Engineer: This site on the nitrogen regulatory protein P-II from Sebaldella mixes greasy leucines and isoleucines with acidic and basic side chains. A nanobody has to cover the hydrocarbon without burying a charge that has no partner.

The target sequence is: MKEVKILFASYLLDTVVSEIKESGVERYLILSKITGQWRKDLKHFDNHVWPGTDSMLLLIVEDEQAQEIVDVVRKIKDDLSDRIALAVIVTPIDAVVF

The starting nanobody is: QVQLQESGGGLVQAGGSLRLSCAASGRTGFLQVMGWFRQAPGKEREFVATISLSDGSTYYTDSVKGRFTISRDNAKNTVYLQMNSLKPDDTAVYYCAASVVPFGPYSEEDFYDYWGQGTQVTVSS

Structure prediction before any mutation:
Amino acid sequence: MKEVKILFASYLLDTVVSEIKESGVERYLILSKITGQWRKDLKHFDNHVWPGTDSMLLLIVEDEQAQEIVDVVRKIKDDLSDRIALAVIVTPIDAVVF
Amino acid sequence: QVQLQESGGGLVQAGGSLRLSCAASGRTGFLQVMGWFRQAPGKEREFVATISLSDGSTYYTDSVKGRFTISRDNAKNTVYLQMNSLKPDDTAVYYCAASVVPFGPYSEEDFYDYWGQGTQVTVSS
């Protein structure tokens, strides 16, 4: 099993959730109102200078499903402007208890 | 990939009205803003109007305020430009534009990621 973190600008939440549901994802957690910097010209600090926030989806999925999610994110980045704040991180899980 | 297709251009007498449409197709779920620019013969392309696809906020260049209305149909990924009280000075090719980010300098071409091919509007006196 894999832990998958999808990070993105908060205005993309509904769209990212829709994309991962097409991969059969049913269990996810949302971390909201994240602030920070992706690069010098892409920042979200929820203020007048750098408006907006980021969000993260936390997923616990099977290995095949994790690969599908990575492929979806890669395709989105290939198809769209590099101005979209979107990333995916996949880590193996040593243990999980539900 | 996003494609934008304008329609509704044509010839109209001064004081008349036209409604332009712009249909977005492809991976449209990431679009945040859509708008209209125009280019008259021998002039640079200029901003006309923009609408946020998330909250419906609108912005207009001063010369069209009170005469033009931008609106959206999120169910079909289509935006409209209702042009009333048309003047000969409104004669131009009208271009649809779309951005994948929600905030920025809406009047600048570099804010927009995708562009249509344009539709001709001609206002006769």

Analyst: Every structure and binding effect here is computed, and none is measured. Numbering runs sequentially along each chain, with no antibody scheme. Each design is made from the best so far, which we call the template.

Engineer: The binder's R27, in CDR1, forms salt bridges with the target's E19 and D79 and lies against I76 and L80. Does R27→W leave predicted binding better or worse?

Analyst: Better, and this becomes the template. The salt bridges go, but the ring rests on the target's K75, I76, D79 and L80 and hydrogen-bonds to D79. The binder's Q1 also gains a backbone hydrogen bond with D79. Covering this helix face with a hydrophobic group probably pays more than exposed ion pairs do.

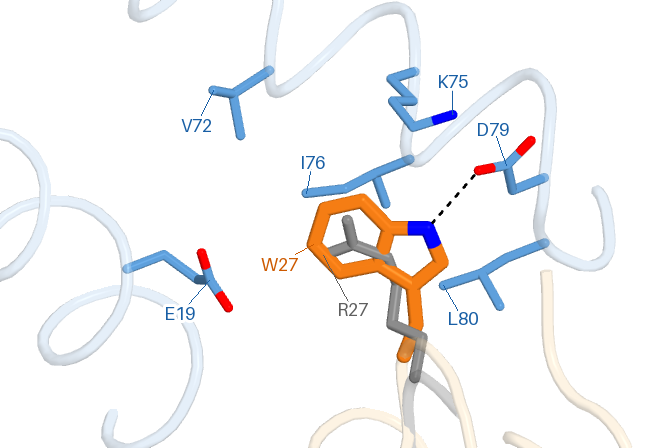
R27→W near the target's E19, K75, I76, D79 and L80, with the old side chain gray, the new one orange and target residues blue. These views use one predicted model apiece and draw its polar contacts as dashes; the text counts only contacts that most of the models share.

Engineer: The binder's F30, also in CDR1, sits among the target's L12, T15, I76, L80 and I84. How does predicted binding shift with F30→W?

Analyst: Downward, so F30 stays. Tryptophan reaches the target's V16 and L86 but leaves I84, and the backbone hydrogen bonds from the binder's Q1 to D79 and V100 to Y11 disappear. In this template, the larger ring may fit only by displacing its neighbours.

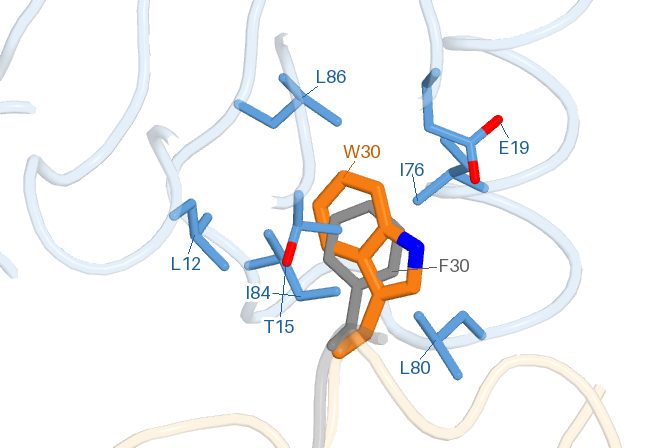
F30→W among the target's L12, T15, I76, L80, I84 and L86.

Engineer: The binder's S54, in CDR2, has no steady contact with the target. Would S54→K bind more weakly or more strongly?

Analyst: More strongly, by prediction, and it joins the template. Lysine only grazes the target's T15, while the binder's Y114 loses contact with L80. Those contacts don't explain the gain.

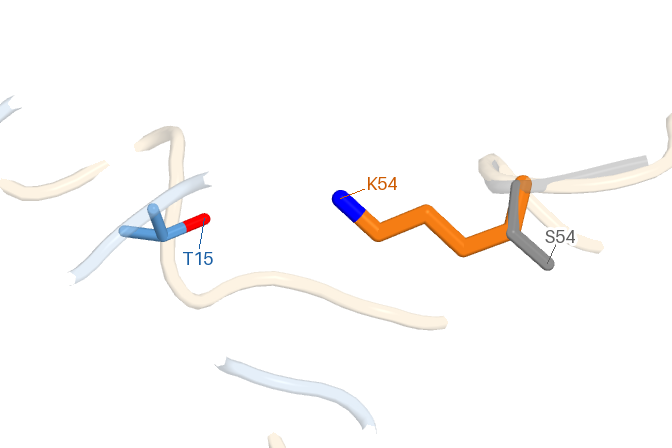
S54→K beside the target's T15.

Engineer: The binder's W27 covers the target's K75, I76, D79 and L80, with a hydrogen bond to D79. How does the reversal W27→R compare in predicted affinity?

Analyst: It falls short of the template, which keeps W27. Arginine pairs with E19 and touches I76 and L80, but gives up K75 and D79. This again suggests that the position values hydrophobic cover over charge.

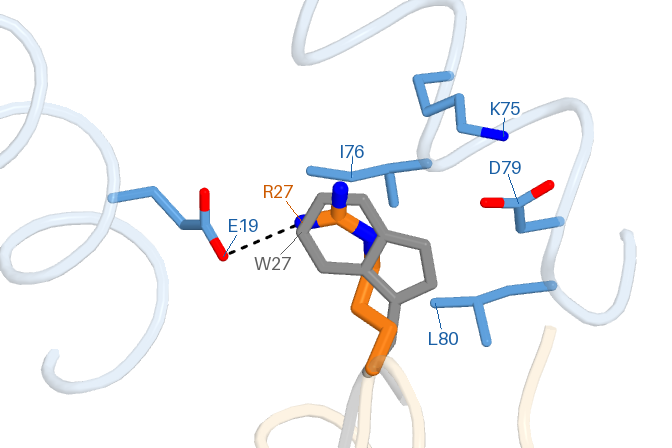
W27→R near the target's E19, K75, I76, D79 and L80.

Engineer: In CDR3, the binder's D113 touches and hydrogen-bonds to the target's S81 and forms a salt bridge with R83. True or false: D113→W is predicted to bind less tightly.

Analyst: True, by a wide margin, so D113 stays. The variant has no reliable placement on the target. A small carboxylate suits a hydroxyl and a positive charge, and a bulky neutral ring probably cannot stand in for it.

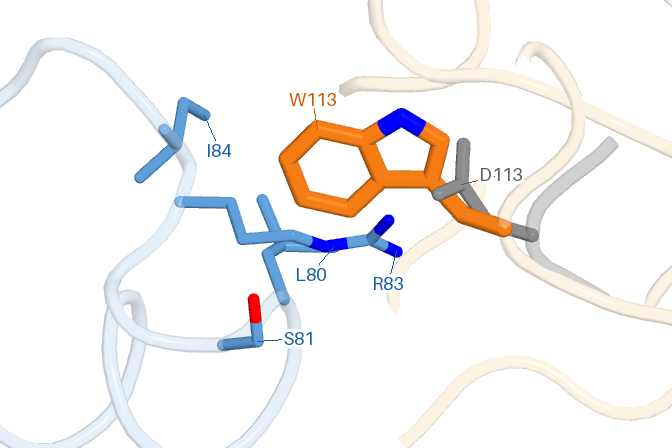
D113→W by the target's L80, S81, R83 and I84.

Engineer: The binder's T28, in CDR1, makes no lasting target contact. Is T28→I a predicted improvement?

Analyst: No, it is neither better nor worse, and the template stands. Isoleucine also stays clear of the target, so its extra hydrocarbon presumably has nothing to cover.

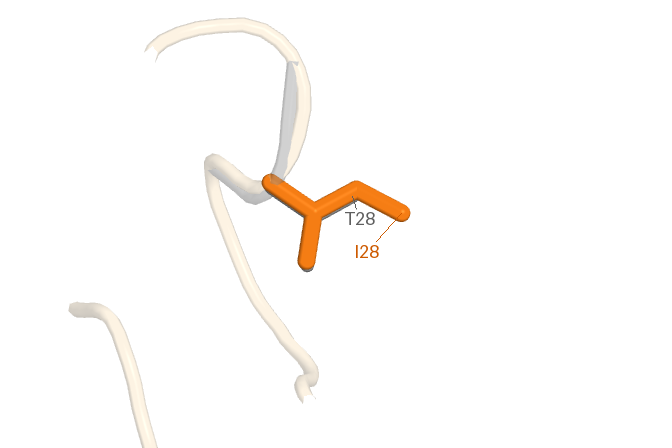
T28→I, with no target residue close enough to draw.

Engineer: Take the binder's F30 again, among the target's L12, T15, I76, L80 and I84. Does F30→H make predicted binding better or worse?

Analyst: Far worse, with no dependable binding geometry, so F30 remains. Histidine is aromatic but smaller and more polar. Its ring nitrogens would likely give up water for little return in this mostly greasy pocket.

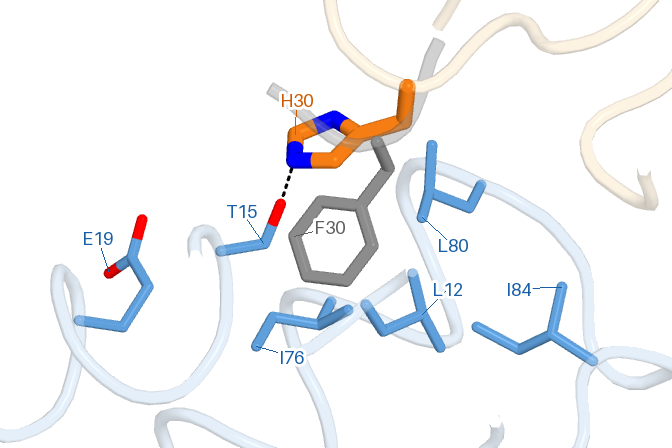
F30→H among the target's L12, T15, E19, I76, L80 and I84.

Engineer: The binder's W27 has its D79 hydrogen bond and its contacts with the target's K75, I76, D79 and L80. How does binding shift, if at all, with W27→L?

Analyst: It barely shifts in the prediction, and the template keeps tryptophan. Leucine still lies against I76, D79 and L80, without the K75 contact or the hydrogen bond. That suggests hydrophobic cover is the main requirement here, and that the ring and its hydrogen bond are dispensable.

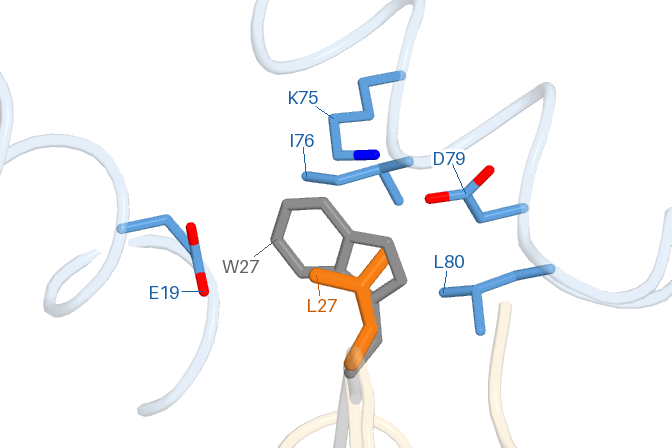
W27→L near the target's K75, I76, D79 and L80.

Engineer: The binder's V101, in CDR3, leans on the target's R83. Would V101→T bind more weakly or more strongly?

Analyst: More weakly, the prediction says, so valine stays. Threonine trades the nonpolar contact for a hydrogen bond to R83, and the binder's Q1 comes against D79. The two side chains are alike in shape, so the methyl group may simply serve R83 better than a hydroxyl that water already satisfies.

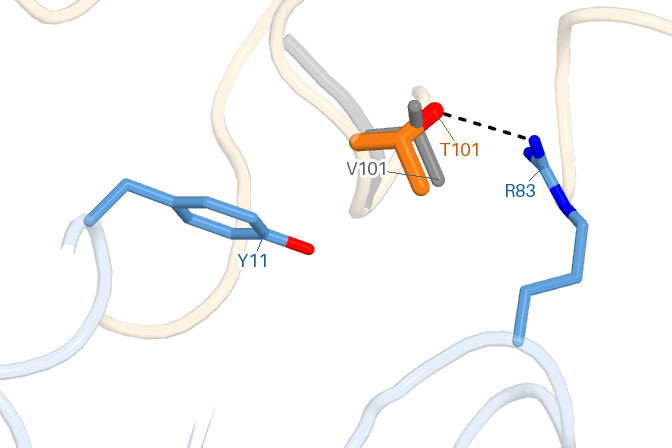
V101→T near the target's Y11 and R83.

Engineer: The binder's Y112, in CDR3, only brushes the target's R83. How does Y112→Q compare with the template in expected affinity?

Analyst: It falls far short, with no convincing complex, and is dropped. So faint a contact doesn't explain the loss. Tyrosine may help hold CDR3 in shape, though that is conjecture.

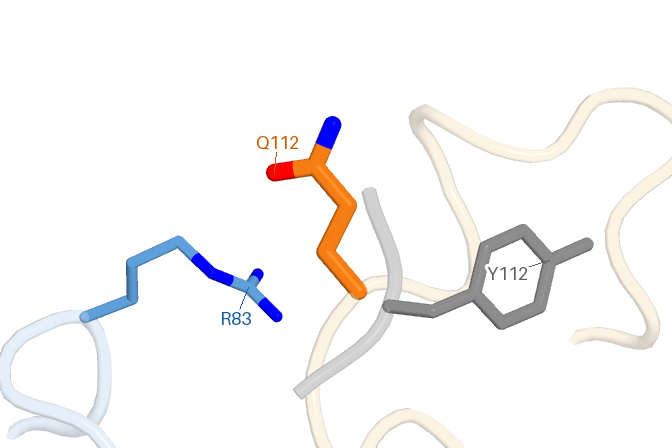
Y112→Q beside the target's R83.

Engineer: Next come F30→W, Q32→L and P102→S together. The binder's F30 fills the pocket around the target's L12, I76 and L80, while Q32 in CDR1 and P102 in CDR3 both rest on the target's Y11. True or false: predicted binding is less tight.

Analyst: True, much less, and none is kept. The modelled binder finds no settled position. Both Y11 partners change, and losing proline could loosen CDR3, but the blame can't be divided among the swaps.

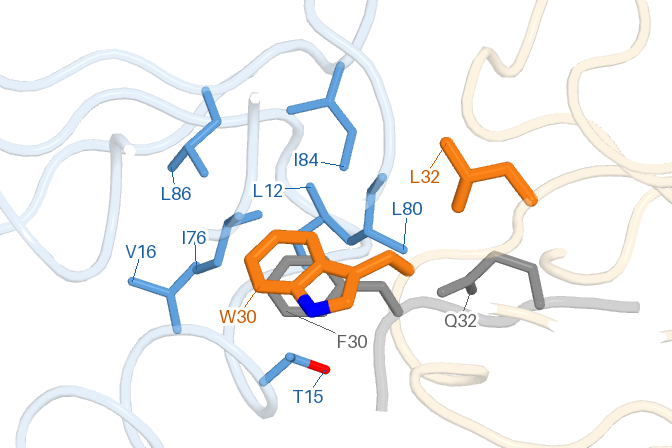
The F30→W and Q32→L swaps, with the target's L12, T15, V16, I76, L80, I84 and L86.

Engineer: Another design combines W27→N, K54→R and D113→S. The binder's W27 covers the target's helix around I76 and D79, K54 grazes T15, and D113 holds S81 and R83. Is that a predicted improvement?

Analyst: No, a large regression, with no trustworthy pose, so the template stands. Removing hydrophobic cover and a salt bridge together is a plausible cause, though no swap is isolated.

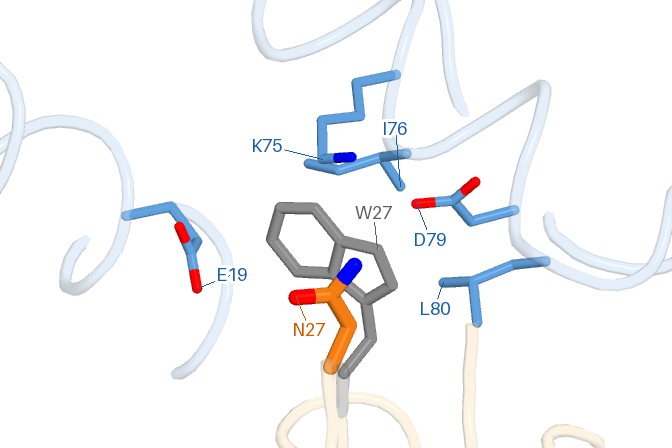
W27→N laid onto the earlier design's pose, near the target's E19, K75, I76, D79 and L80.

Engineer: Consider F30→Y, S99→Y and V100→A. The binder's F30 occupies its pocket. In CDR3, S99 hydrogen-bonds to the target's R83, and V100 touches I84 and has a backbone hydrogen bond with Y11. Is predicted binding better or worse?

Analyst: Much worse, with the placement unresolved, and all are discarded. A buried hydroxyl at 30, crowding at 99 or lost hydrocarbon at 100 could each contribute.

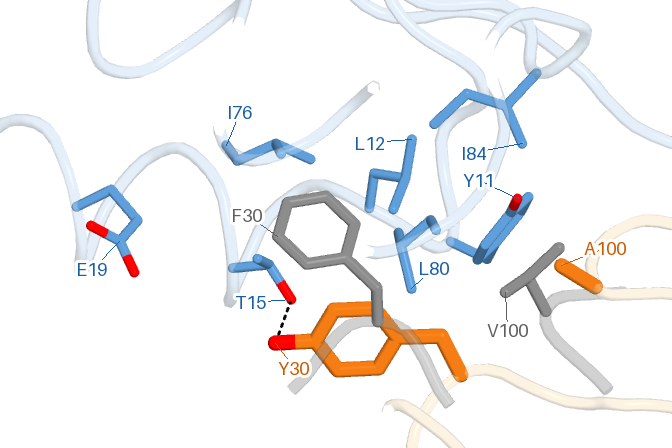
The F30→Y and V100→A swaps, with the target's Y11, L12, T15, I76, L80 and I84.

Engineer: Now take T28→A, F30→W and S52→I. The binder's T28 and its S52, in CDR2, have no steady target contacts, and F30 touches the target's L12, T15, I76, L80 and I84. How does predicted binding shift?

Analyst: Upward, and all three enter the template. W30 meets L12, T15, V16, E19, I76, L80 and L86 and hydrogen-bonds to E19, while the binder's V100 gains contact with S81. A28 and I52 stay off the target.

Alone, F30→W lowered predicted binding and lacked that E19 bond. The accompanying swaps, or the K54 acquired since, may let the ring settle differently, but the credit belongs to the combination.

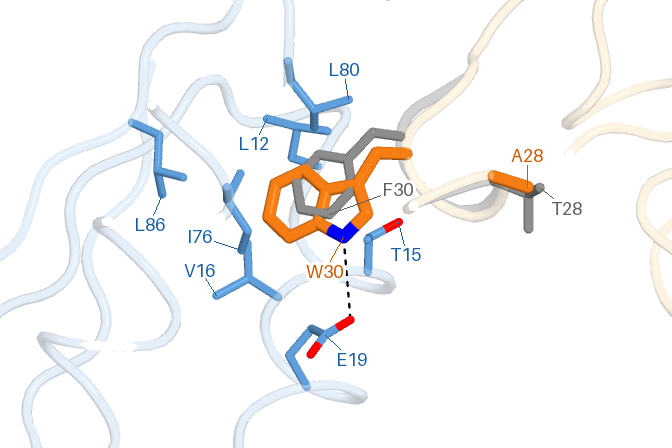
The F30→W and T28→A swaps, with the target's L12, T15, V16, E19, I76, L80 and L86.

Engineer: The binder's V100 touches the target's S81 and I84 and keeps its backbone hydrogen bond with Y11. Would V100→T bind more weakly or more strongly?

Analyst: More weakly in the prediction, so valine stays. Threonine makes the same contacts, which leaves the loss unexplained by them. A hydroxyl beside the nonpolar I84 may be costly to strip of water.

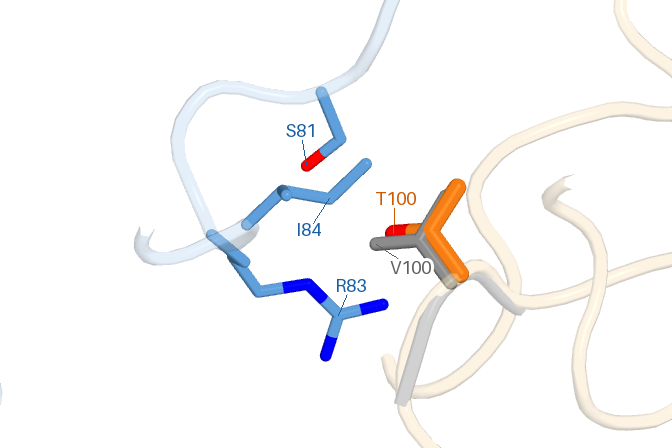
V100→T near the target's S81, R83 and I84.

Engineer: The binder's G29, in CDR1, has a backbone hydrogen bond with the target's T15. How does G29→M compare in predicted affinity?

Analyst: It matches the template closely and isn't adopted. The hydrogen bond survives, and methionine adds contact with T15. There seems to be room for a side chain but little reward for this one.

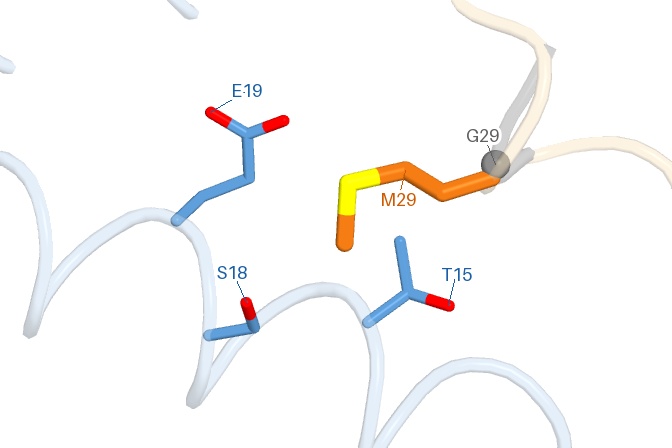
G29→M near the target's T15, S18 and E19.

Engineer: The binder's F111, in CDR3, makes a backbone hydrogen bond with the target's R83. True or false: F111→Q is predicted to bind less tightly.

Analyst: False, it is roughly equal, and the template is unchanged. Glutamine keeps the same bond, presumably because the main chain supplies it with either side chain.

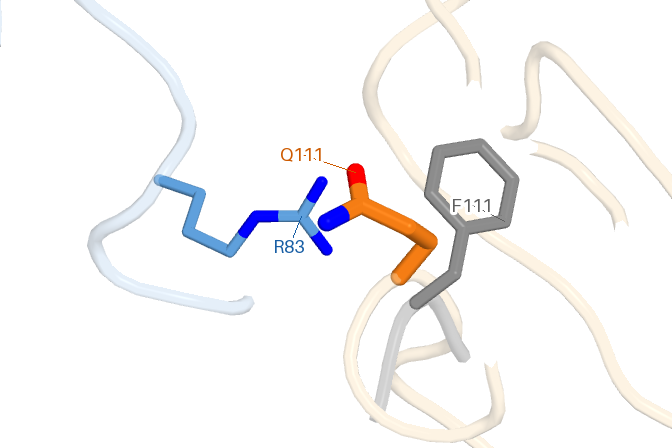
F111→Q beside the target's R83.

Engineer: Take W27→R, W30→F and V101→F together. The binder's W27 covers the target's helix around D79, W30 fills the pocket and bonds to E19, and V101 leans on R83. Is this a predicted improvement?

Analyst: No, a severe regression, with no credible docked arrangement, so none is kept. The starting binder had a modelled interface with both R27 and F30, which casts suspicion on bulk at 101. Other positions have changed since then, however, and the cause isn't isolated.

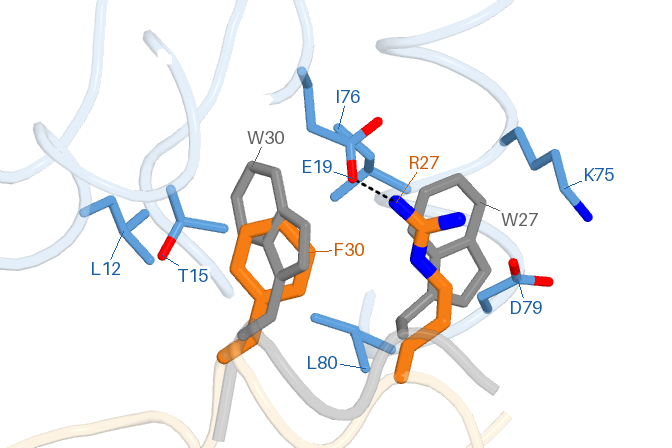
The W30→F and W27→R swaps, with the target's L12, T15, E19, K75, I76, D79 and L80.

Engineer: Which design comes out best overall?

Analyst: The one carrying R27→W, T28→A, F30→W, S52→I and S54→K. It is predicted to bind far better than the start, with moderate confidence in the modelled interface.

Its sequence is: QVQLQESGGGLVQAGGSLRLSCAASGWAGWLQVMGWFRQAPGKEREFVATIILKDGSTYYTDSVKGRFTISRDNAKNTVYLQMNSLKPDDTAVYYCAASVVPFGPYSEEDFYDYWGQGTQVTVSS

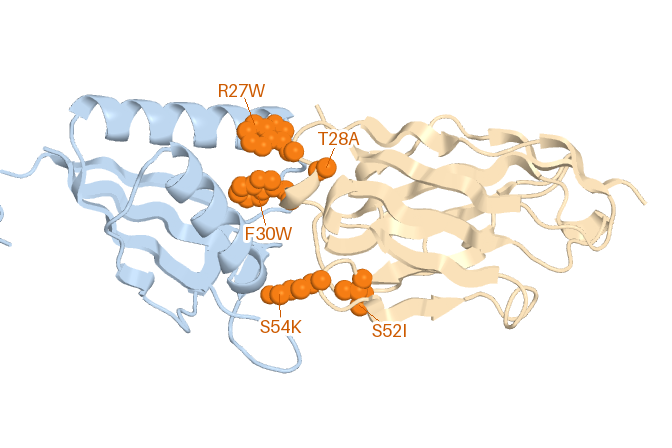
The whole final complex, with the target pale blue, the binder pale orange and the side chains that differ from the start as orange spheres.

Engineer: What does this target want from a binder?

Analyst: In CDR1, the predictions favor hydrophobic cover for the target's I76 and L80. Tryptophan or leucine serves at binder position 27, where arginine does less well. Position 30 wants a large, mostly nonpolar ring: phenylalanine, or tryptophan in a setting where it also bonds to the target's E19.

In CDR3, they favor aspartate at 113 facing the target's S81 and R83, valines at 100 and 101, and tyrosine at 112 despite its faint contact. The binder's Q32 and P102 against Y11, and S99 against R83, persist but are never tested singly. Positions 29 and 111 hydrogen-bond through the backbone and tolerate the swaps tried. Lysine is favored at 54, for unclear reasons.

The predictions argue against histidine at 30, tryptophan at 113, glutamine at 112 and threonine in place of either valine, even where it adds a hydrogen bond.